# Fitting a nanobody to a sigma factor domain

The surface this binder covers is mostly helical, with a few loop residues, and mixes hydrophobic side chains with charged ones. It belongs to an RNA polymerase sigma factor 70 region 4 type 2 domain-containing protein from Sphingomonadaceae, and the sequence may be just one domain of that protein.

Target sequence: MMDWPSPAEIERLHLALAAMPEPRRSVYRLSASDGLRYGQIAARLGIDIAQVKRNLAEALAELGAALDGDGDIPPSPR

The binder is a 114-residue nanobody (VHH), with three variable loops, CDR1 to CDR3, on a supporting framework.

Starting design: QVQLVESGGGLVQVGGSLRLSCVVSGSINELLLIGWYRQAPGKRREMVADIVADGSTNYAGSVKGRFTISRDNAKKTSYLQMNNVKPEDTGVYYCRLLLANVYWGQGTQVTVSS

All structures and binding effects described here come from computer prediction, not laboratory testing. Numbering runs sequentially along each chain, without an antibody scheme. Residues are the binder's unless marked as the target's. Each candidate is made from the best design so far, initially the starting design, which has no reliably predicted position on the target.

## 1. R96Y+L99V

Is R96Y+L99V expected to bind less well than the starting design?

Result: Yes, weaker binding is predicted. CDR3 trades a positive charge for an aromatic ring and shortens a leucine. Neither design docks convincingly, so contacts cannot explain the drop.

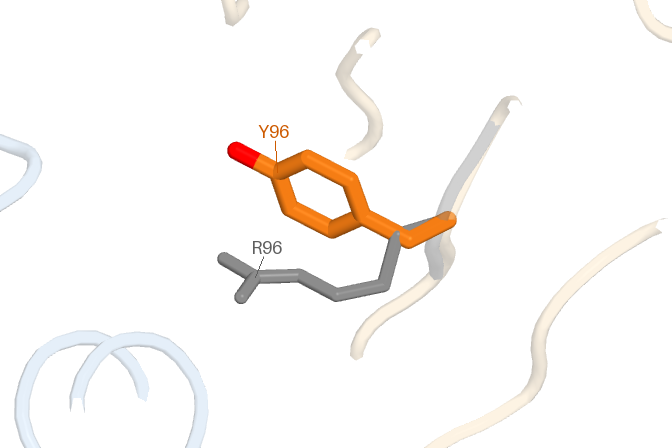
R96Y, with the old binder overlaid on the new pose and no target residue near enough to draw; close-ups show old side chains gray, new ones orange and target residues blue. Here and below, any dashes link polar atoms that lie close in one sampled model; the text goes by what most predictions agree on, which may be fewer bonds.

## 2. V102W

Does the modelled V102W variant hold on to the target more tightly?

Result: Seemingly not; its predicted grip loosens. Tryptophan offers CDR3 far more hydrophobic surface than valine, but no dependable binding arrangement emerges.

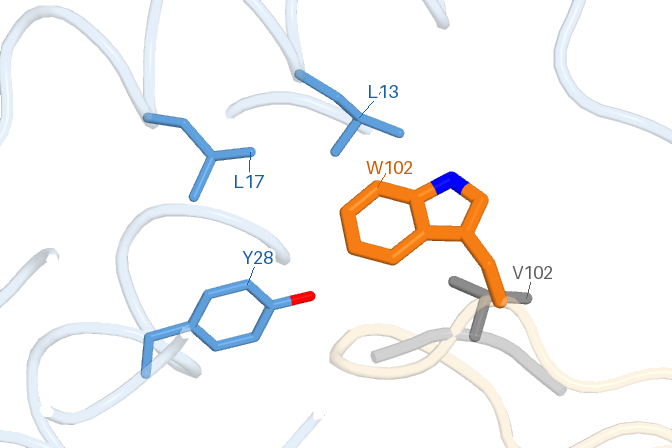
V102W near target L13, L17 and Y28, with the old binder overlaid on the new pose.

## 3. L33F

Would L33F strengthen the binder's predicted grip on the target?

Result: No, it weakens the modelled grip. This CDR1 side chain stays hydrophobic while becoming aromatic. With the binder's placement still uncertain, the cause is unknown.

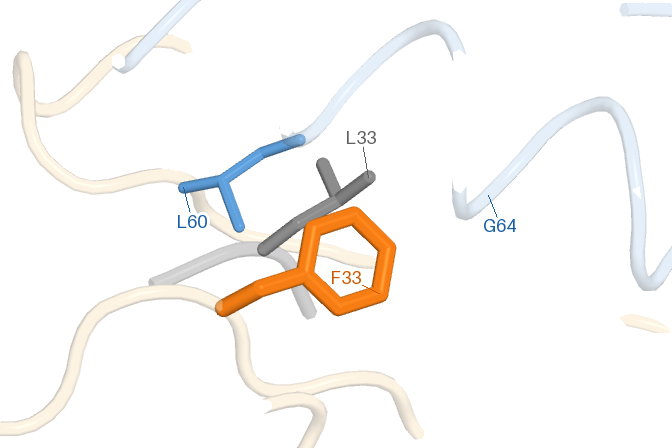
L33F near target L60 and G64.

## 4. R96V+V102L

Is R96V+V102L predicted to bind less well than the best design so far?

Result: Yes, poorer binding is expected. CDR3 loses a charge and becomes greasier, again without yielding trustworthy contacts to interpret.

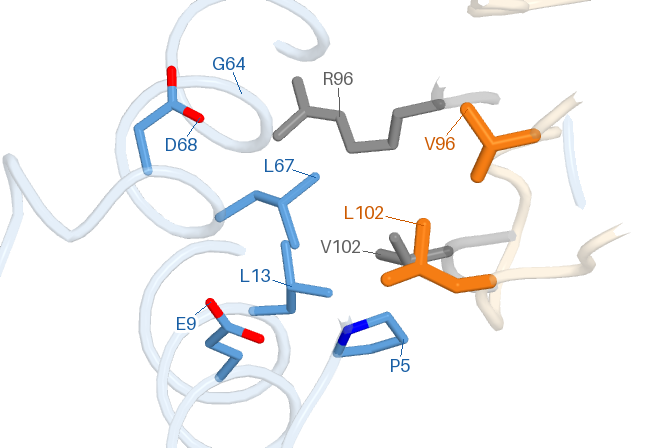
R96V+V102L near target P5, E9, L13, G64, L67 and D68.

## 5. E30L+N101L

Does E30L+N101L, as modelled, hold the target more tightly?

Result: Seemingly not; the computed hold slackens. Leucines replace an acid in CDR1 and an amide in CDR3, but the pose remains unresolved. The starting design is still the best so far.

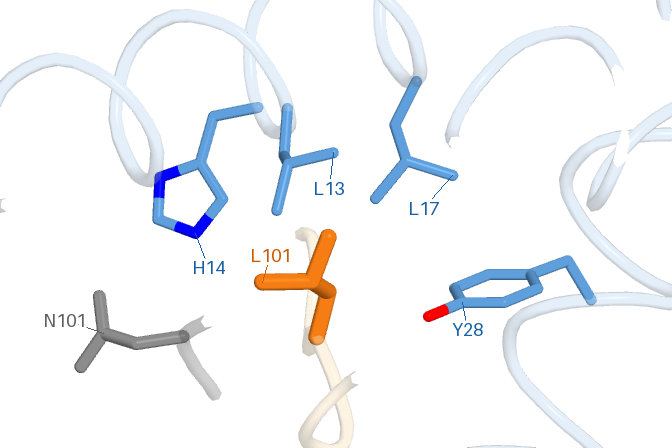
N101L near target L13, H14, L17 and Y28, with the old binder overlaid on the new pose.

## 6. A100M

Would A100M strengthen the binder's computed grip?

Result: Yes, it strengthens predicted binding, and a credible pose appears. In CDR3, M100 lies against target Y28, R29, A32 and S33 and makes a backbone hydrogen bond with target H14. Methionine's long, flexible side chain plausibly helps this particular design settle by reaching across that patch. A100M is carried forward.

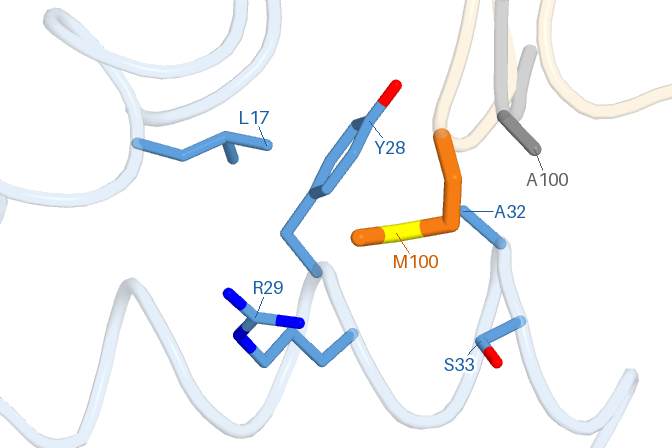
A100M near target L17, Y28, R29, A32 and S33.

## 7. L32T

Is L32T expected to bind less well than the best design so far?

Result: Yes, much weaker binding is predicted. L32 in CDR1 rests against target Y28, S31, A32 and L56, and with threonine the pose becomes unreliable. A shorter, more polar side chain probably cannot cover this largely nonpolar patch as leucine does.

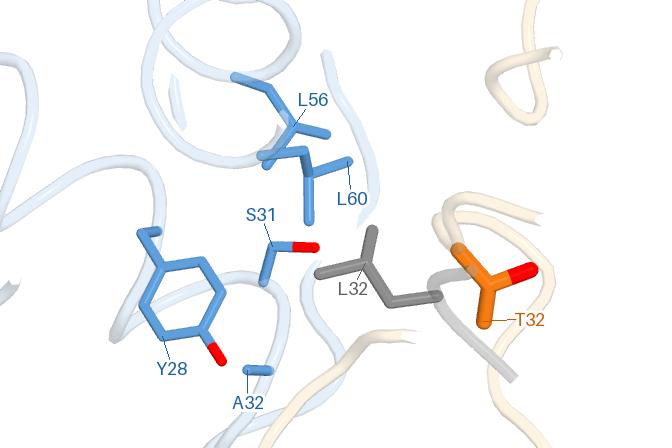
L32T near target Y28, S31, A32, L56 and L60.

## 8. D54M+L99F

Does the modelled D54M+L99F variant cling more tightly to the target?

Result: Seemingly not; its predicted grip loosens sharply. Beforehand, D54 in CDR2 touches and hydrogen-bonds to target Y38, while L99 in CDR3 makes a backbone hydrogen bond with target Y28. Afterwards, no clear pose remains. Methionine is a poor substitute for aspartate as a hydrogen-bond partner, and phenylalanine adds bulk, so either could be responsible.

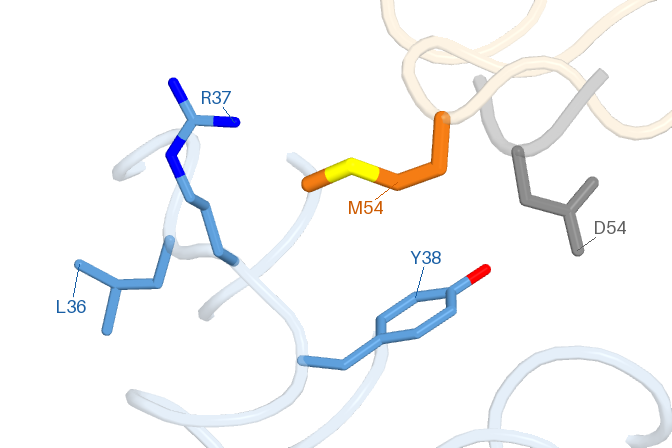
D54M near target L36, R37 and Y38.

## 9. L98N

Would L98N firm up the predicted grip on the target?

Result: No, it greatly weakens the modelled grip. L98 in CDR3 nestles against target L13 and L63, whereas the asparagine variant has no convincing placement. Those leucine side chains offer an amide no hydrogen bonds, which likely makes it costly to bury.

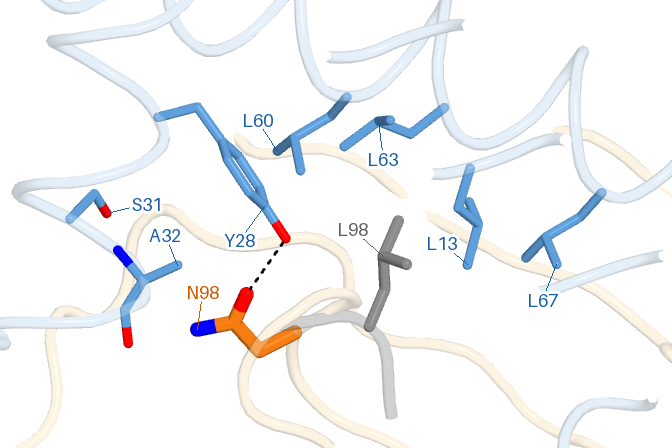
L98N near target L13, Y28, L60, L63 and L67.

## 10. L32I+L99Y

Is L32I+L99Y predicted to bind less well than the best design so far?

Result: Yes, far weaker binding is expected. The pose that sets L32 against target Y28, S31, A32 and L56, and bonds L99 to target Y28, is no longer dependable. Isoleucine is as hydrophobic as leucine but branches nearer the backbone, so shape may matter, though the bulky tyrosine could equally be at fault.

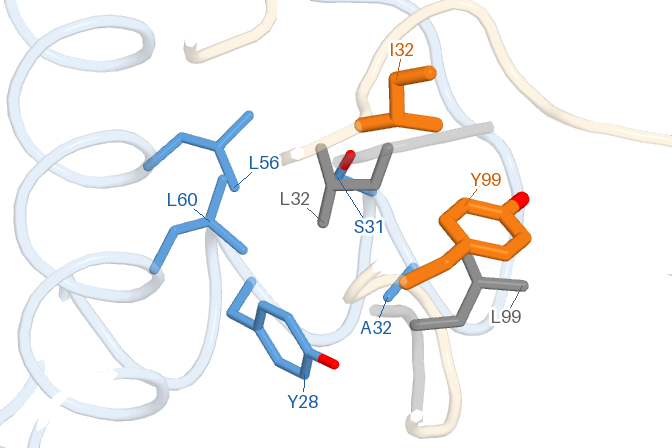
L32I+L99Y near target Y28, S31, A32, L56 and L60.

## 11. L32Q+R96N

Does L32Q+R96N, as modelled, hold on more tightly?

Result: Seemingly not; the computed hold is much looser, and the docking turns uncertain. Glutamine puts a polar group where L32 meets a mostly nonpolar surface. Asparagine removes the positive charge behind the salt bridge from R96 to target D68. Both are plausible costs.

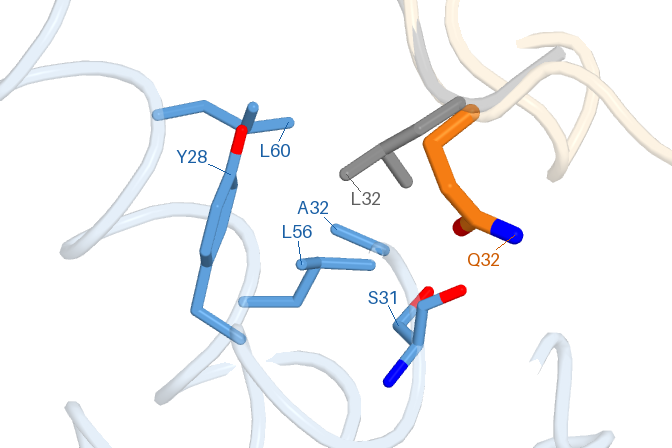
L32Q near target Y28, S31, A32, L56 and L60, with the variant overlaid on the earlier pose.

## 12. L32T+N101R

Would L32T+N101R strengthen the binder's computed hold?

Result: No, predicted binding falls steeply, with no settled pose. N101 had hydrogen-bonded to target H14, and arginine is longer and charged. Since L32T alone already does great damage, we learn only that N101R does not rescue it. The A100M design remains the best so far.

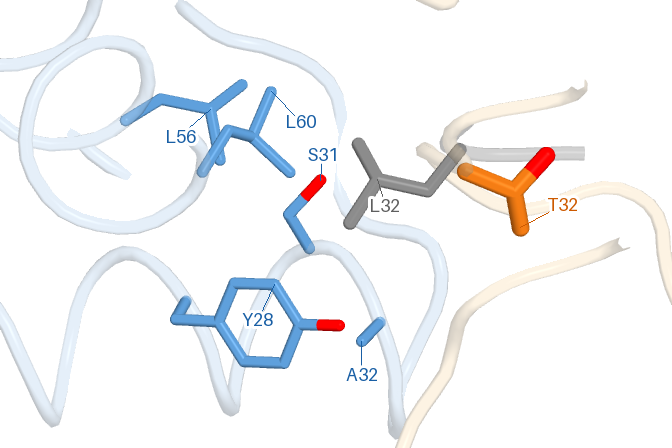
L32T near target Y28, S31, A32, L56 and L60, with the variant overlaid on the earlier pose.

## 13. V52I+A53I

Is V52I+A53I expected to bind less well than the best design so far?

Result: No; much better binding is predicted. In CDR2, V52 touches target L60, and I52 also reaches target A57. A53 has no lasting contact, whereas I53 meets target L56.

The binder also shifts. Framework R45 gains a salt bridge to target E9, and R96 and L98 reach target L67, while L32 leaves target Y28 and D54 loses its contacts with target Y38. Fuller packing along the target helix may drive the gain, but neither substitution can be credited alone. Both are kept.

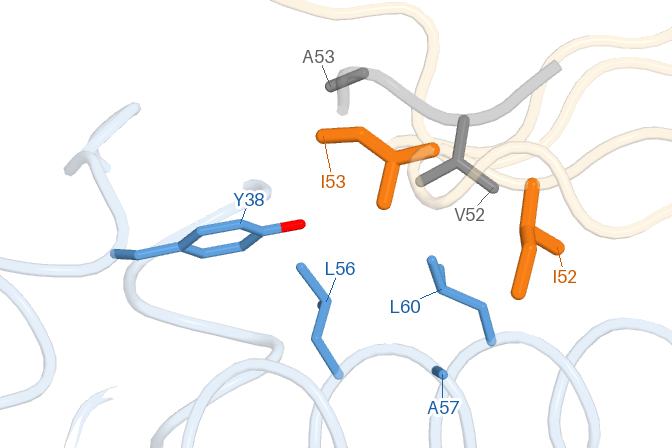
V52I+A53I near target Y38, L56, A57 and L60.

## 14. D50S+L98T

Is D50S+L98T predicted to grip the target more tightly?

Result: Seemingly not; its modelled grip loosens greatly. D50 in CDR2 sits near target D68, another negative charge, and serine removes that pairing without making a steady contact. T98 keeps target L13 and L67 but loses target L63.

The pose moves: N29 hydrogen-bonds to the backbone of target G35, L33 meets target L63, I53 meets target L60, and V102 leaves target L67. Poorer packing at 98 may outweigh any relief of repulsion, though the effects are not separated.

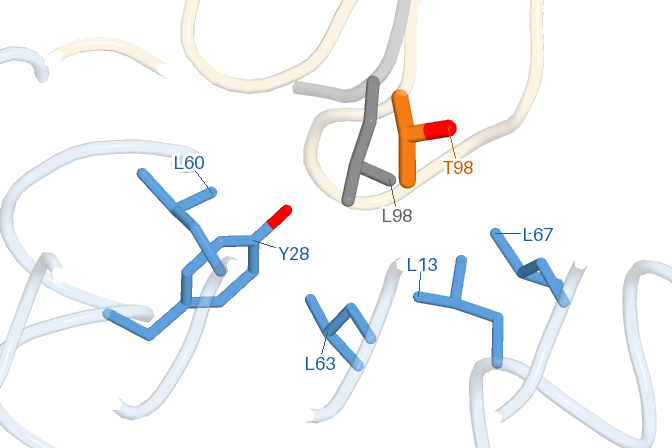
L98T near target L13, Y28, L60, L63 and L67.

## 15. L32I+D50H

Would L32I+D50H tighten the binder's modelled hold?

Result: No, the predicted hold is far weaker and the pose doubtful. L32 had been touching target A32 and L60. Histidine removes the negative charge near target D68 but adds a bulky ring. Every replacement of L32 has accompanied a large loss, which casts suspicion on isoleucine without clearing histidine.

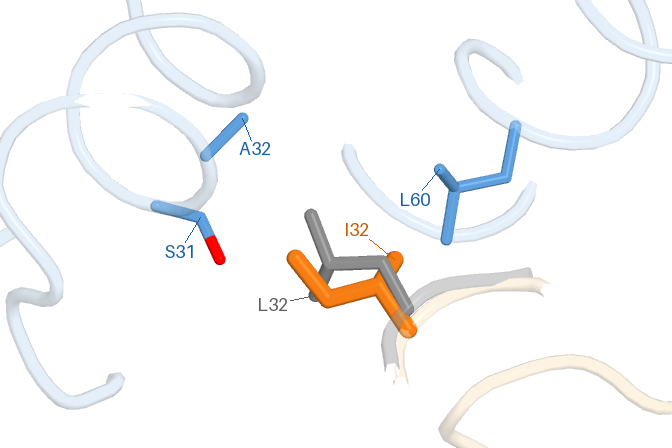
L32I near target S31, A32 and L60, with the variant overlaid on the earlier pose.

## 16. I28V+T57I

Is I28V+T57I predicted to bind less well than the best design so far?

Result: No; better binding is expected. Neither position 28 in CDR1 nor 57 in CDR2 touches the target consistently, before or after. Elsewhere, I52 trades target A57 for target A61, and framework W104 gains a hydrogen bond to target E9. The benefit may be indirect, perhaps through loop shape. Both substitutions stay.

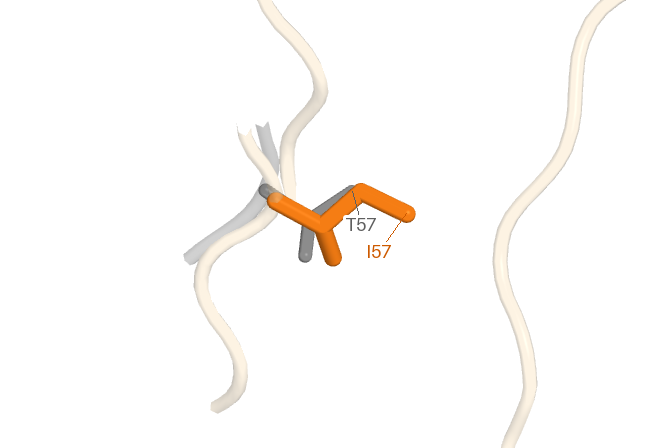
T57I, with no target residue near enough to draw.

## 17. M100A+N101D

Does the modelled M100A+N101D variant hold on to the target more tightly?

Result: Seemingly yes; predicted binding improves. Restoring alanine at 100 keeps contact with target A32 and S33 but gives up target Y28 and R29. Position 101 has no stable contact as either asparagine or aspartate. I52 regains target A57, and W104 loses its hydrogen bond to target E9.

These contacts do not readily explain the gain, but methionine appears dispensable in this altered design. Both substitutions are carried forward.

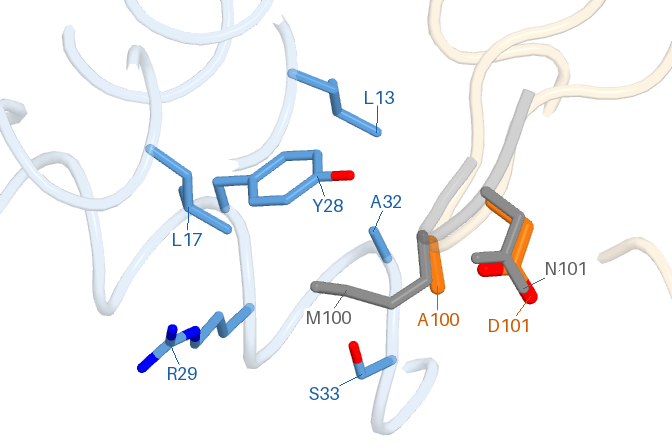
M100A+N101D near target L13, L17, Y28, R29, A32 and S33.

## 18. L98M

Would L98M strengthen the binder's predicted grip on the target?

Result: No, it severely weakens the computed grip. L98 fits against target L13, L63 and L67, and with methionine the binder cannot be placed reliably. Since methionine is also hydrophobic, this site probably needs leucine's branched shape as well as its greasiness.

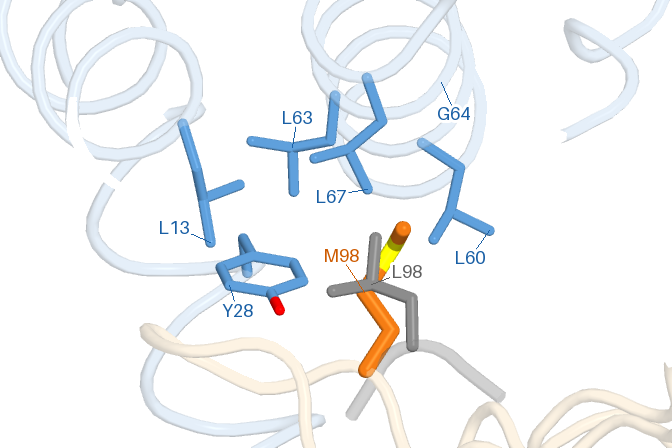
L98M near target L13, Y28, L60, L63, G64 and L67.

## 19. I53S

Is I53S expected to bind less well than the best design so far?

Result: No, comparable binding is predicted. Serine still touches target L56, although L33 loses target L60, I52 loses target A61 and A100 loses target A32. A large hydrophobic side chain therefore seems unnecessary at 53. With no clear gain, I53 stays.

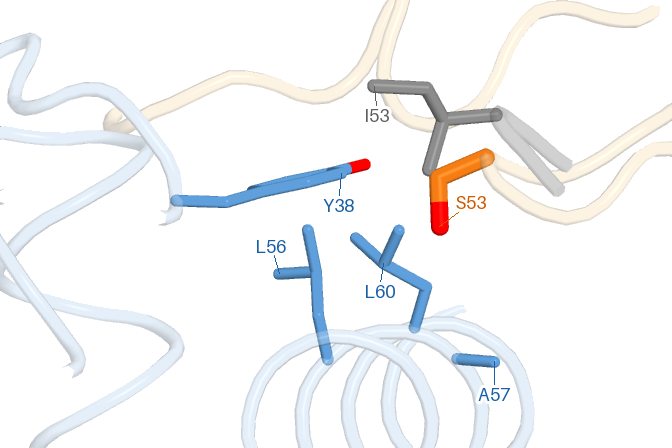
I53S near target Y38, L56, A57 and L60.

## What this target wants

The best design overall is candidate 17, carrying I28V+V52I+A53I+T57I+N101D relative to the start. It has a confidently modelled interface and is predicted to bind far better than the starting design.

Final design: QVQLVESGGGLVQVGGSLRLSCVVSGSVNELLLIGWYRQAPGKRREMVADIIIDGSINYAGSVKGRFTISRDNAKKTSYLQMNNVKPEDTGVYYCRLLLADVYWGQGTQVTVSS

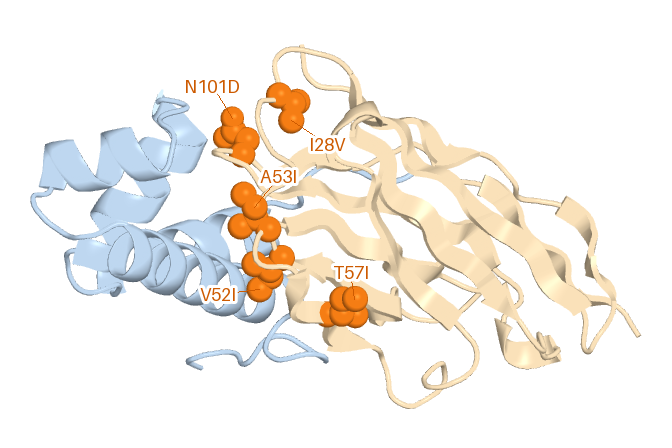
The whole final complex, with the target pale blue, the binder pale orange and side chains that differ from the start as orange spheres.

The predictions favor a hydrophobic core built on two leucines: L98 against target L13, L63 and L67, and L32 against target A32 and L60. L33 joins them at target L60, and I52 covers target A57, L60 and A61. V102 and framework Y94 and W104 extend the packing toward the target's N-terminal loop. Position 53 accepts isoleucine or serine, and alanine suffices at 100 in the final setting.

Around that core, the favored design pairs opposite charges: E30 with target R37, R45 with target E9, and R96 with target D68. Framework Y37 also hydrogen-bonds to target D68, and L99 makes a backbone hydrogen bond with target Y28. These polar contacts are not tested individually.

Above all, the predictions argue against polar replacements at 32 and 98, and against assuming that another hydrophobic residue can stand in for leucine there. D50 near target D68 looks unfavorable, but it is only changed alongside one of those leucines, so the value of removing its charge remains open.